# Reading a nanobody interface with an SgcJ/EcaC family oxidoreductase

The starting design is a 115-residue nanobody (VHH) that sits against a helical face of a bacterial SgcJ/EcaC family oxidoreductase, whose sequence here may be just one domain.

Target: MLDEKTAIENLYAENVAALIAGDVAALARFYTHDAIQFPPGAPPLVGWDAIRSSLEHELDGIALDATVEIVEVVIAGDWAYARGHYHTAVIPQAGGRRTVTTGSWLDILKRQADGSWKISRSAWSSYEPAEEAT

Starting binder: QVQLQESGGGLVQAGGSLRLSCAVSGIDFSSYLMYWYRQAPGKQRELVAIINRRGKKVYADSAKGRFTISRDNTKNTVYLQMDNLKPEDTAVYYCNAFDEDDDYWGQGTQVTVSS

Predicted starting complex, target first:
Amino acid sequence: MLDEKTAIENLYAENVAALIAGDVAALARFYTHDAIQFPPGAPPLVGWDAIRSSLEHELDGIALDATVEIVEVVIAGDWAYARGHYHTAVIPQAGGRRTVTTGSWLDILKRQADGSWKISRSAWSSYEPAEEAT
Amino acid sequence: QVQLQESGGGLVQAGGSLRLSCAVSGIDFSSYLMYWYRQAPGKQRELVAIINRRGKKVYADSAKGRFTISRDNTKNTVYLQMDNLKPEDTAVYYCNAFDEDDDYWGQGTQVTVSS
């Protein structure tokens, strides 16, 4: 018997792996076309095109490492929410300072007509980053 | 007519090795990231490995240290070398080529690992 919670957990594992591989195009697999992201300290990114453009810009000239911990998944019909923690390291390819950001995230997911899940709304907040010594 | 054709599956004893191949035609292979997935009976399909256009490799936790993904753009083929196989690796293995508008899957190849 297939477990819907496992399907959602697999979605996040795949999403993180694609992001680390630097494949912004593949992330379309995990977002609804009308998805909205709510980044800390910035206006919402409305629609997949805006999300894609922002990710392409952010990943230009860097290497990314990331982990996502899922703390909670709750399924209610064709909707679900998931929340957890993230750890993101950004390493500039030109040899600049490594930046580490950690925080919490909350997503709303929507079941698609084919039974798959996609992220419809994604919000996160950052903890205060620790400054690394030079 | 895009085709992804997996091969190299079969029955193997625990501790053994297999090399899967996925031959790709009908697309510009070098422009696609290539994926291996697997699905055991009654379980959700899960990611095994990704190889990007420039050869960067990313592995699921279950595959790290035992499996190696590779690609040969001159042969339009992606490979999965599986070493130290365990009964829990028993599944149908699928290759996948994804670009934002295109999501191509092979038919799968069965891997069965006996204890």

Numbering runs sequentially along each chain, with no antibody scheme. All structures and binding verdicts here come from computation, not from experiment.

The binder uses both its framework and its loops. Framework Q44 and R45 meet the target's N-terminal stretch, Y37 and L47 touch target E14, and CDR2 covers target A17, I20 and A21. In CDR1, L33 rests on the target's loop residue D23. In CDR3, N96, F98 and D103 gather around target R29, while E100 reaches target R52.

Each step modifies the current lead and is compared with it.

## Step 1: L33W and I50V

The predicted change in binding for L33W with I50V is essentially nil. In CDR1, tryptophan keeps leucine's contact with target D23, spreads onto G22 and A21, and hydrogen bonds to the A21 backbone. In CDR2, the smaller V50 still touches target A17 and adds A21. Binder F98 picks up target A25, while binder E100 stops packing against target W48. Gains and losses may be cancelling, and the starting design stays the current lead.

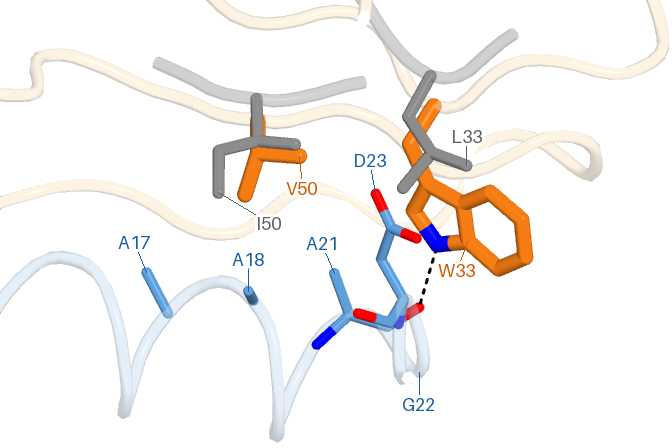
L33W and I50V near target A17, A21 and D23, with old side chains gray, new ones orange and target residues blue. Each close-up shows one of several predicted models, with close polar atoms joined by dashes; the text follows the consensus of the predictions, so the two can differ.

## Step 2: Y35K and I50F

Binding after Y35K and I50F is predicted to be greatly reduced. Binder Y35, in CDR1, only grazes target A26 and R29 in the current lead, and I50 lies on target A17. The variant has no reliable pose, so its contacts cannot be read. Lysine might be repelled by R29, or phenylalanine might be too bulky against the helix, but the pair cannot be separated. Both are dropped.

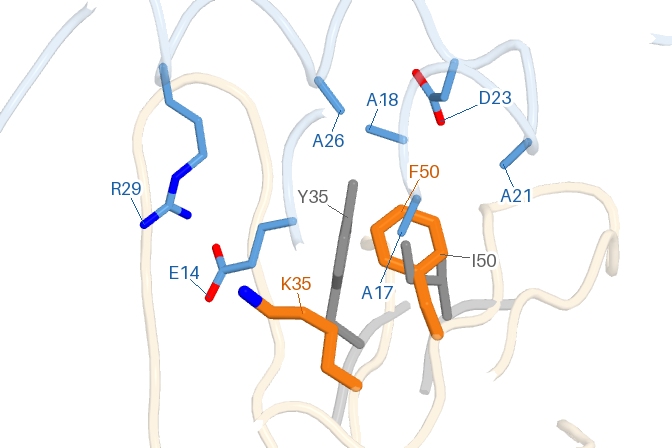
Y35K and I50F with target A17, A26 and R29.

## Step 3: I50V

Once I50V is introduced alone, the nanobody is predicted to become a weaker binder. Valine touches target A17 just as isoleucine does, while binder E100 loses its packing on target W48 and moves away from D49. These contacts do not clearly explain the drop, though a side chain one carbon shorter may cover the helix less snugly. The result also suggests that W33 offsets a cost of V50 in step 1. I50 stays.

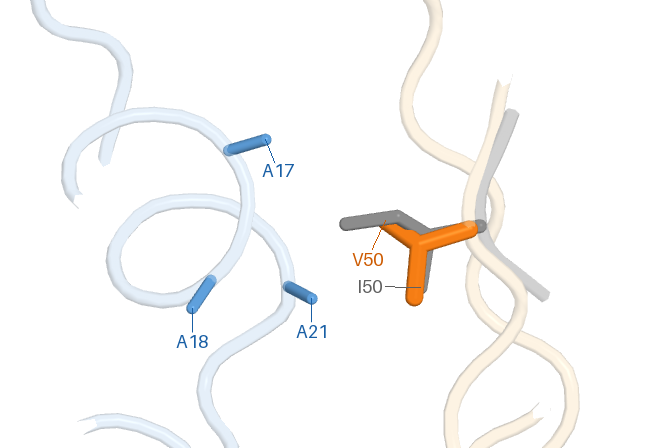
I50V beside target A17, A18 and A21.

## Step 4: L33G

L33G makes no appreciable difference to predicted binding. Leucine leans on target D23, whereas glycine hardly reaches it. A large hydrophobic group is an indifferent partner for an aspartate, which may be why removing it costs so little. The current lead is unchanged.

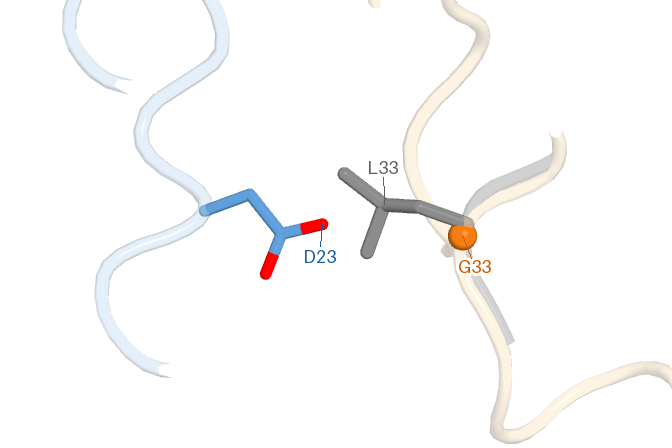
L33G next to target D23.

## Step 5: E100K

Binding after E100K is expected to be reduced. This CDR3 glutamate forms a salt bridge with target R52, hydrogen bonds to W48 and packs against both of them and A28. Lysine gives all that up and merely brushes target A25 and A28. Although the glutamate sits near the like-charged target D49, reversing its charge finds no new partner, and the positive R52 probably discourages a lysine here. E100 is kept.

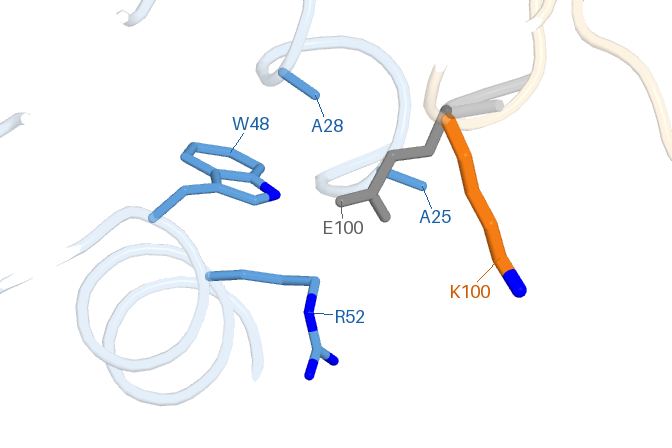
E100K with target A25, A28, W48 and R52.

## Step 6: L33A

With L33A in place, the nanobody becomes a tighter binder in the prediction. Alanine still touches target D23, and contacts grow elsewhere: binder I50 reaches target A21 and binder F98 reaches target A25. A methyl group may let the surfaces settle together while keeping a contact that glycine nearly loses. Smallness alone is not the explanation, since glycine gains nothing and tryptophan is tolerated alongside V50. The L33A design becomes the current lead.

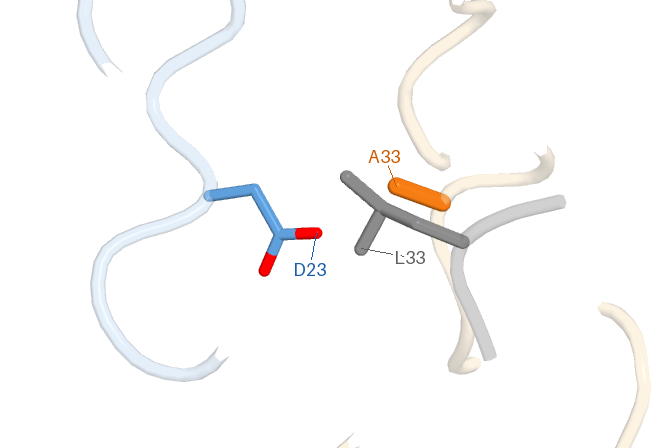
L33A next to target D23.

## Step 7: N52Y

The computed effect of N52Y is a large decrease in binding. In CDR2, asparagine touches target A21 and hydrogen bonds to its backbone. Tyrosine instead lies across target A17, A18, A21 and A26 and bonds to the backbone of E14, and the whole pose shifts.

New contacts appear, including a salt bridge from binder R53 to target D23. However, binder A33 leaves D23, binder Y35 loses the hydrogen bond it makes to D23 in the current lead, and binder Y37 loses its bond to target E14. The ring seems to fit only by displacing a better arrangement, so N52 stays.

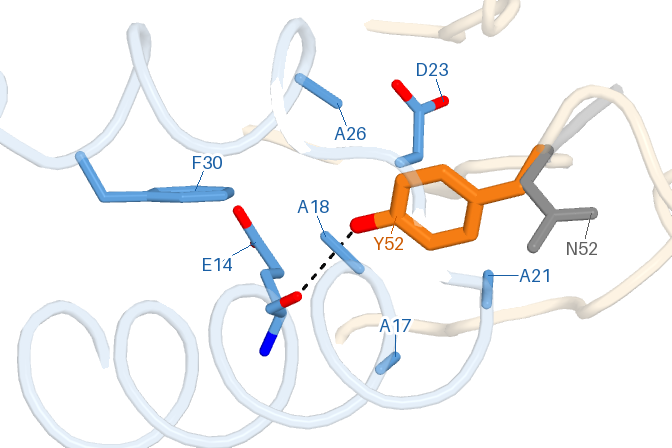
N52Y, with the old binder laid onto the new pose, near target E14, A17, A18, A21 and A26.

## Step 8: Y35Q and F98M

Predicted binding after Y35Q and F98M is sharply reduced. Binder Y35 packs against and hydrogen bonds to target D23, but glutamine holds no lasting contact. Binder F98 covers target A25, A26, A28 and R29, while methionine keeps only R29. The contacts from binder I50 to target A21 and from binder N96 to R29 also disappear. Flexible chains appear to be poor substitutes for these rings, though the share of each is unknown. Neither is kept.

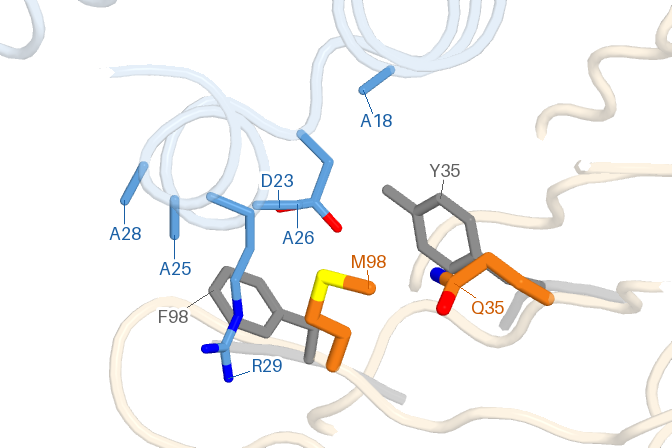
Y35Q and F98M with target D23, A25, A26, A28 and R29.

## Step 9: F98Y and D102E

Once F98Y and D102E are introduced in CDR3, the model predicts a tighter binder. Tyrosine covers the same target residues as phenylalanine: A25, A26, A28 and R29. A flat ring suits this surface of alanine methyls and arginine side chain. Position 102 has no stable target contact as either aspartate or glutamate. The contacts therefore do not explain the gain, and neither change can take the credit alone. Both join A33 in the current lead.

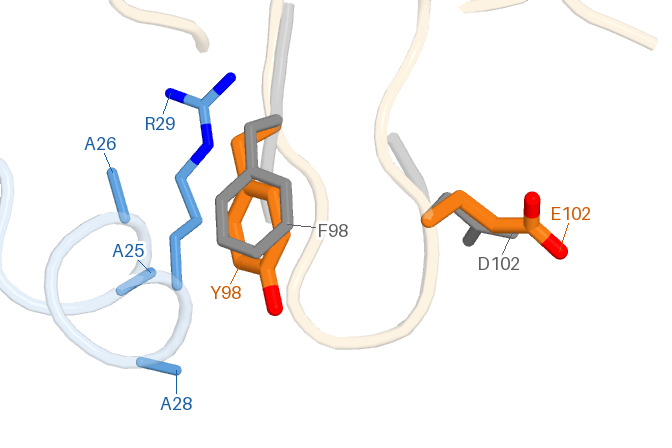
F98Y and D102E with target A25, A26, A28 and R29.

## Step 10: Y35F

For Y35F, the predicted change in binding is a decrease. Removing the hydroxyl removes the hydrogen bond to target D23, and the remaining ring rests on target A26 instead. This is a clean comparison, and it suggests that position 35 needs the polar tip as well as the reach of the ring. Y35 is retained.

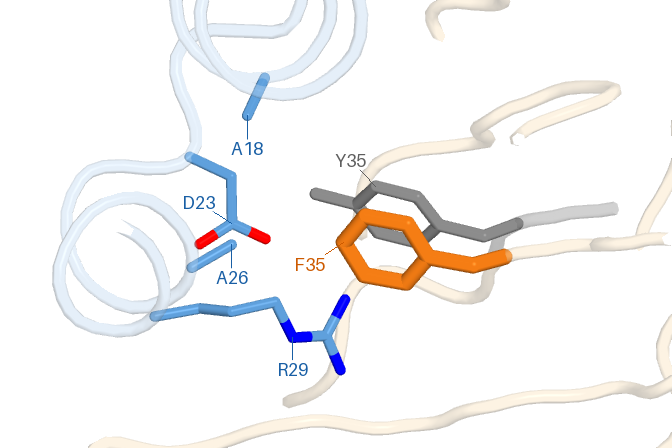
Y35F among target A18, D23, A26 and R29.

## Step 11: I50M and Y98F

Binding after I50M and Y98F is computed to fall steeply. Binder I50 spans target A17, A18 and A21, whereas methionine touches only A21. Phenylalanine at 98 keeps target A26, A28 and R29 but lets go of A25.

Target D23 also swaps partners, losing binder A33 and Y35 and gaining binder N52 and a salt bridge with R53. Binder K56 touches target A21 but loses its bond to the I20 backbone. Since F98 works in earlier leads, methionine is a plausible culprit, but it is not tested alone. Both changes are discarded.

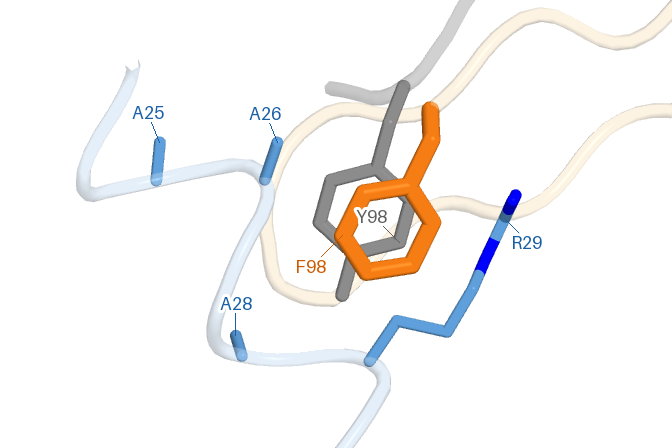
Y98F over target A25, A26, A28 and R29.

## Step 12: Y35D

Y35D is predicted to make the nanobody a much weaker binder. Aspartate trades the hydrogen bond to target D23 for a salt bridge with target R29. Binder K56 adds packing on target I20 and binder Y98 bonds to the R29 backbone, yet these do not compensate. As with phenylalanine, the link to D23 is gone. The larger penalty may come from also losing the ring and placing a negative charge near D23. Y35 stays.

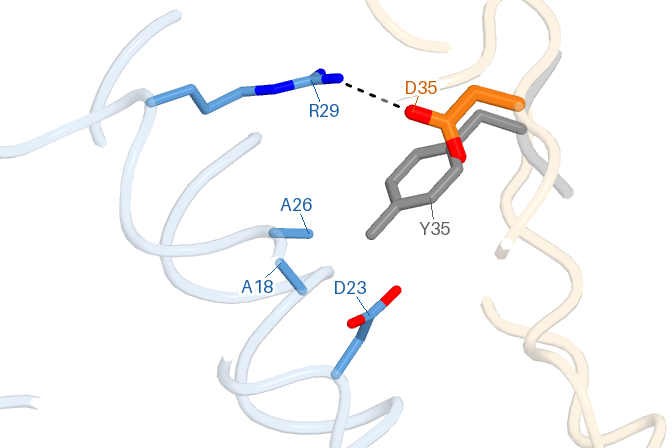
Y35D with target D23, A26 and R29.

## Step 13: N96E

The modelled effect of N96E is a decrease in binding. At the base of CDR3, asparagine's hydrogen bond to target R29 becomes a salt bridge, which looks attractive on paper. But R29 already pairs with binder D103, and another carboxylate may crowd that pair or cost more to strip of water than it returns. The neutral N96 is kept.

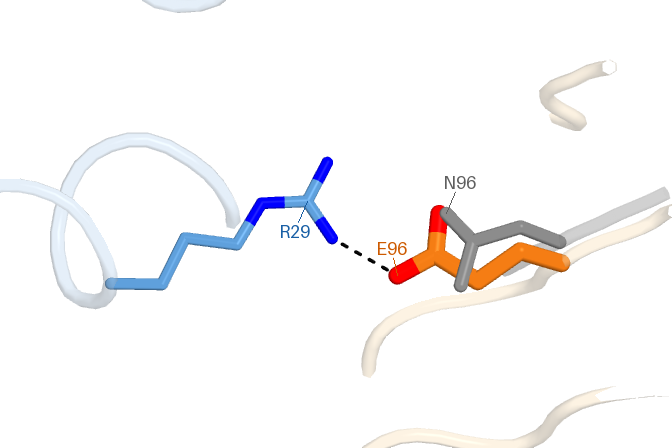
N96E beside target R29.

## Step 14: D103P

Binding after D103P is expected to be reduced. Proline cannot replace this CDR3 aspartate's salt bridge to target R29 and makes no lasting target contact. Binder N96 also loses its bond to R29, and in the framework, Q44 leaves target T6 and the R45 backbone loses its bond to target N10. The missing charge, proline's constraint on the backbone, or both may loosen the wider interface. D103 remains.

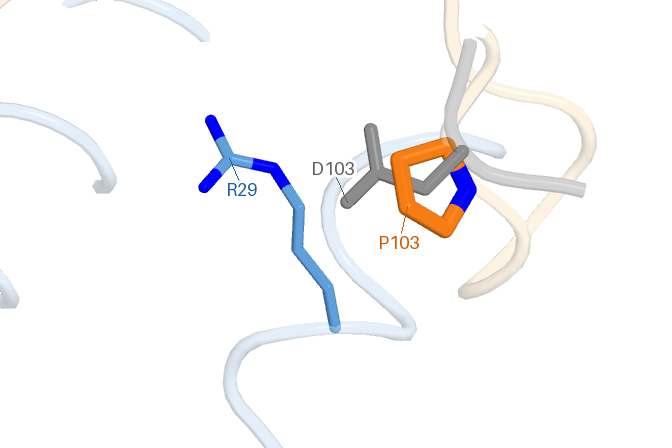
D103P beside target R29.

## Step 15: A33Q and D103M

Once A33Q and D103M are introduced, the nanobody is predicted to be a far weaker binder. In the current lead, A33 touches target D23 and D103 pairs with target R29, but this variant yields no dependable pose. Methionine cannot form that salt bridge, which fits the proline result, while glutamine's part is unknown. Neither change is carried forward.

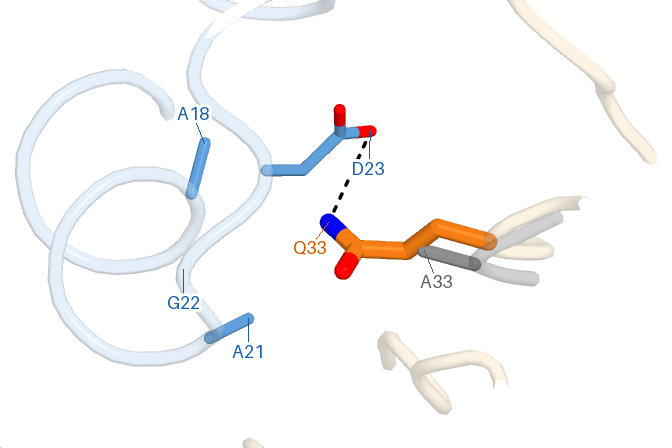
A33Q near target A21, G22 and D23.

## The best design

The best design is the one from step 9, carrying L33A, F98Y and D102E. Its predicted binding is far better than the starting design's, and its interface is modelled with confidence.

Final binder: QVQLQESGGGLVQAGGSLRLSCAVSGIDFSSYAMYWYRQAPGKQRELVAIINRRGKKVYADSAKGRFTISRDNTKNTVYLQMDNLKPEDTAVYYCNAYDEDEDYWGQGTQVTVSS

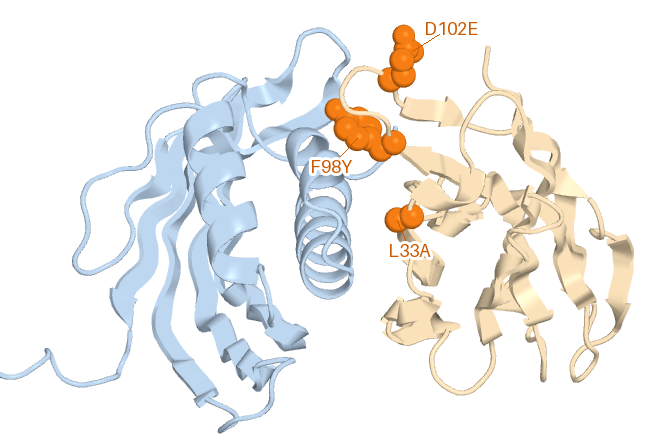
The final complex, with the target pale blue, the binder pale orange and side chains that differ from the start as orange spheres.

## What this target wants

The predictions favor a binder that serves both target D23 and R29. At D23, they prefer alanine at binder position 33 and a hydrogen-bonding tyrosine at 35. At R29, they prefer a neutral asparagine at 96, an aspartate at 103 and an aromatic ring at 98 that also covers the neighboring alanines. Y98 is favored together with E102, with their separate effects unresolved.

Along the target helix bearing A17, A18, I20 and A21, the preferred partners are compact: branched, hydrophobic I50 and V58, with N52 and K56 bonding to the target backbone. Framework Y37, Q44, R45 and L47 hold target E14 and the N-terminal stretch, though they, K56 and V58 are never varied. Glutamate beats lysine at binder position 100 in the starting design, but is not among the final contacts.

The predictions argue against shortening I50, putting a bulky ring at 52, losing the hydroxyl at 35 or replacing D103. They also disfavor extra acids near R29: at both 35 and 96, a new salt bridge comes with weaker predicted binding.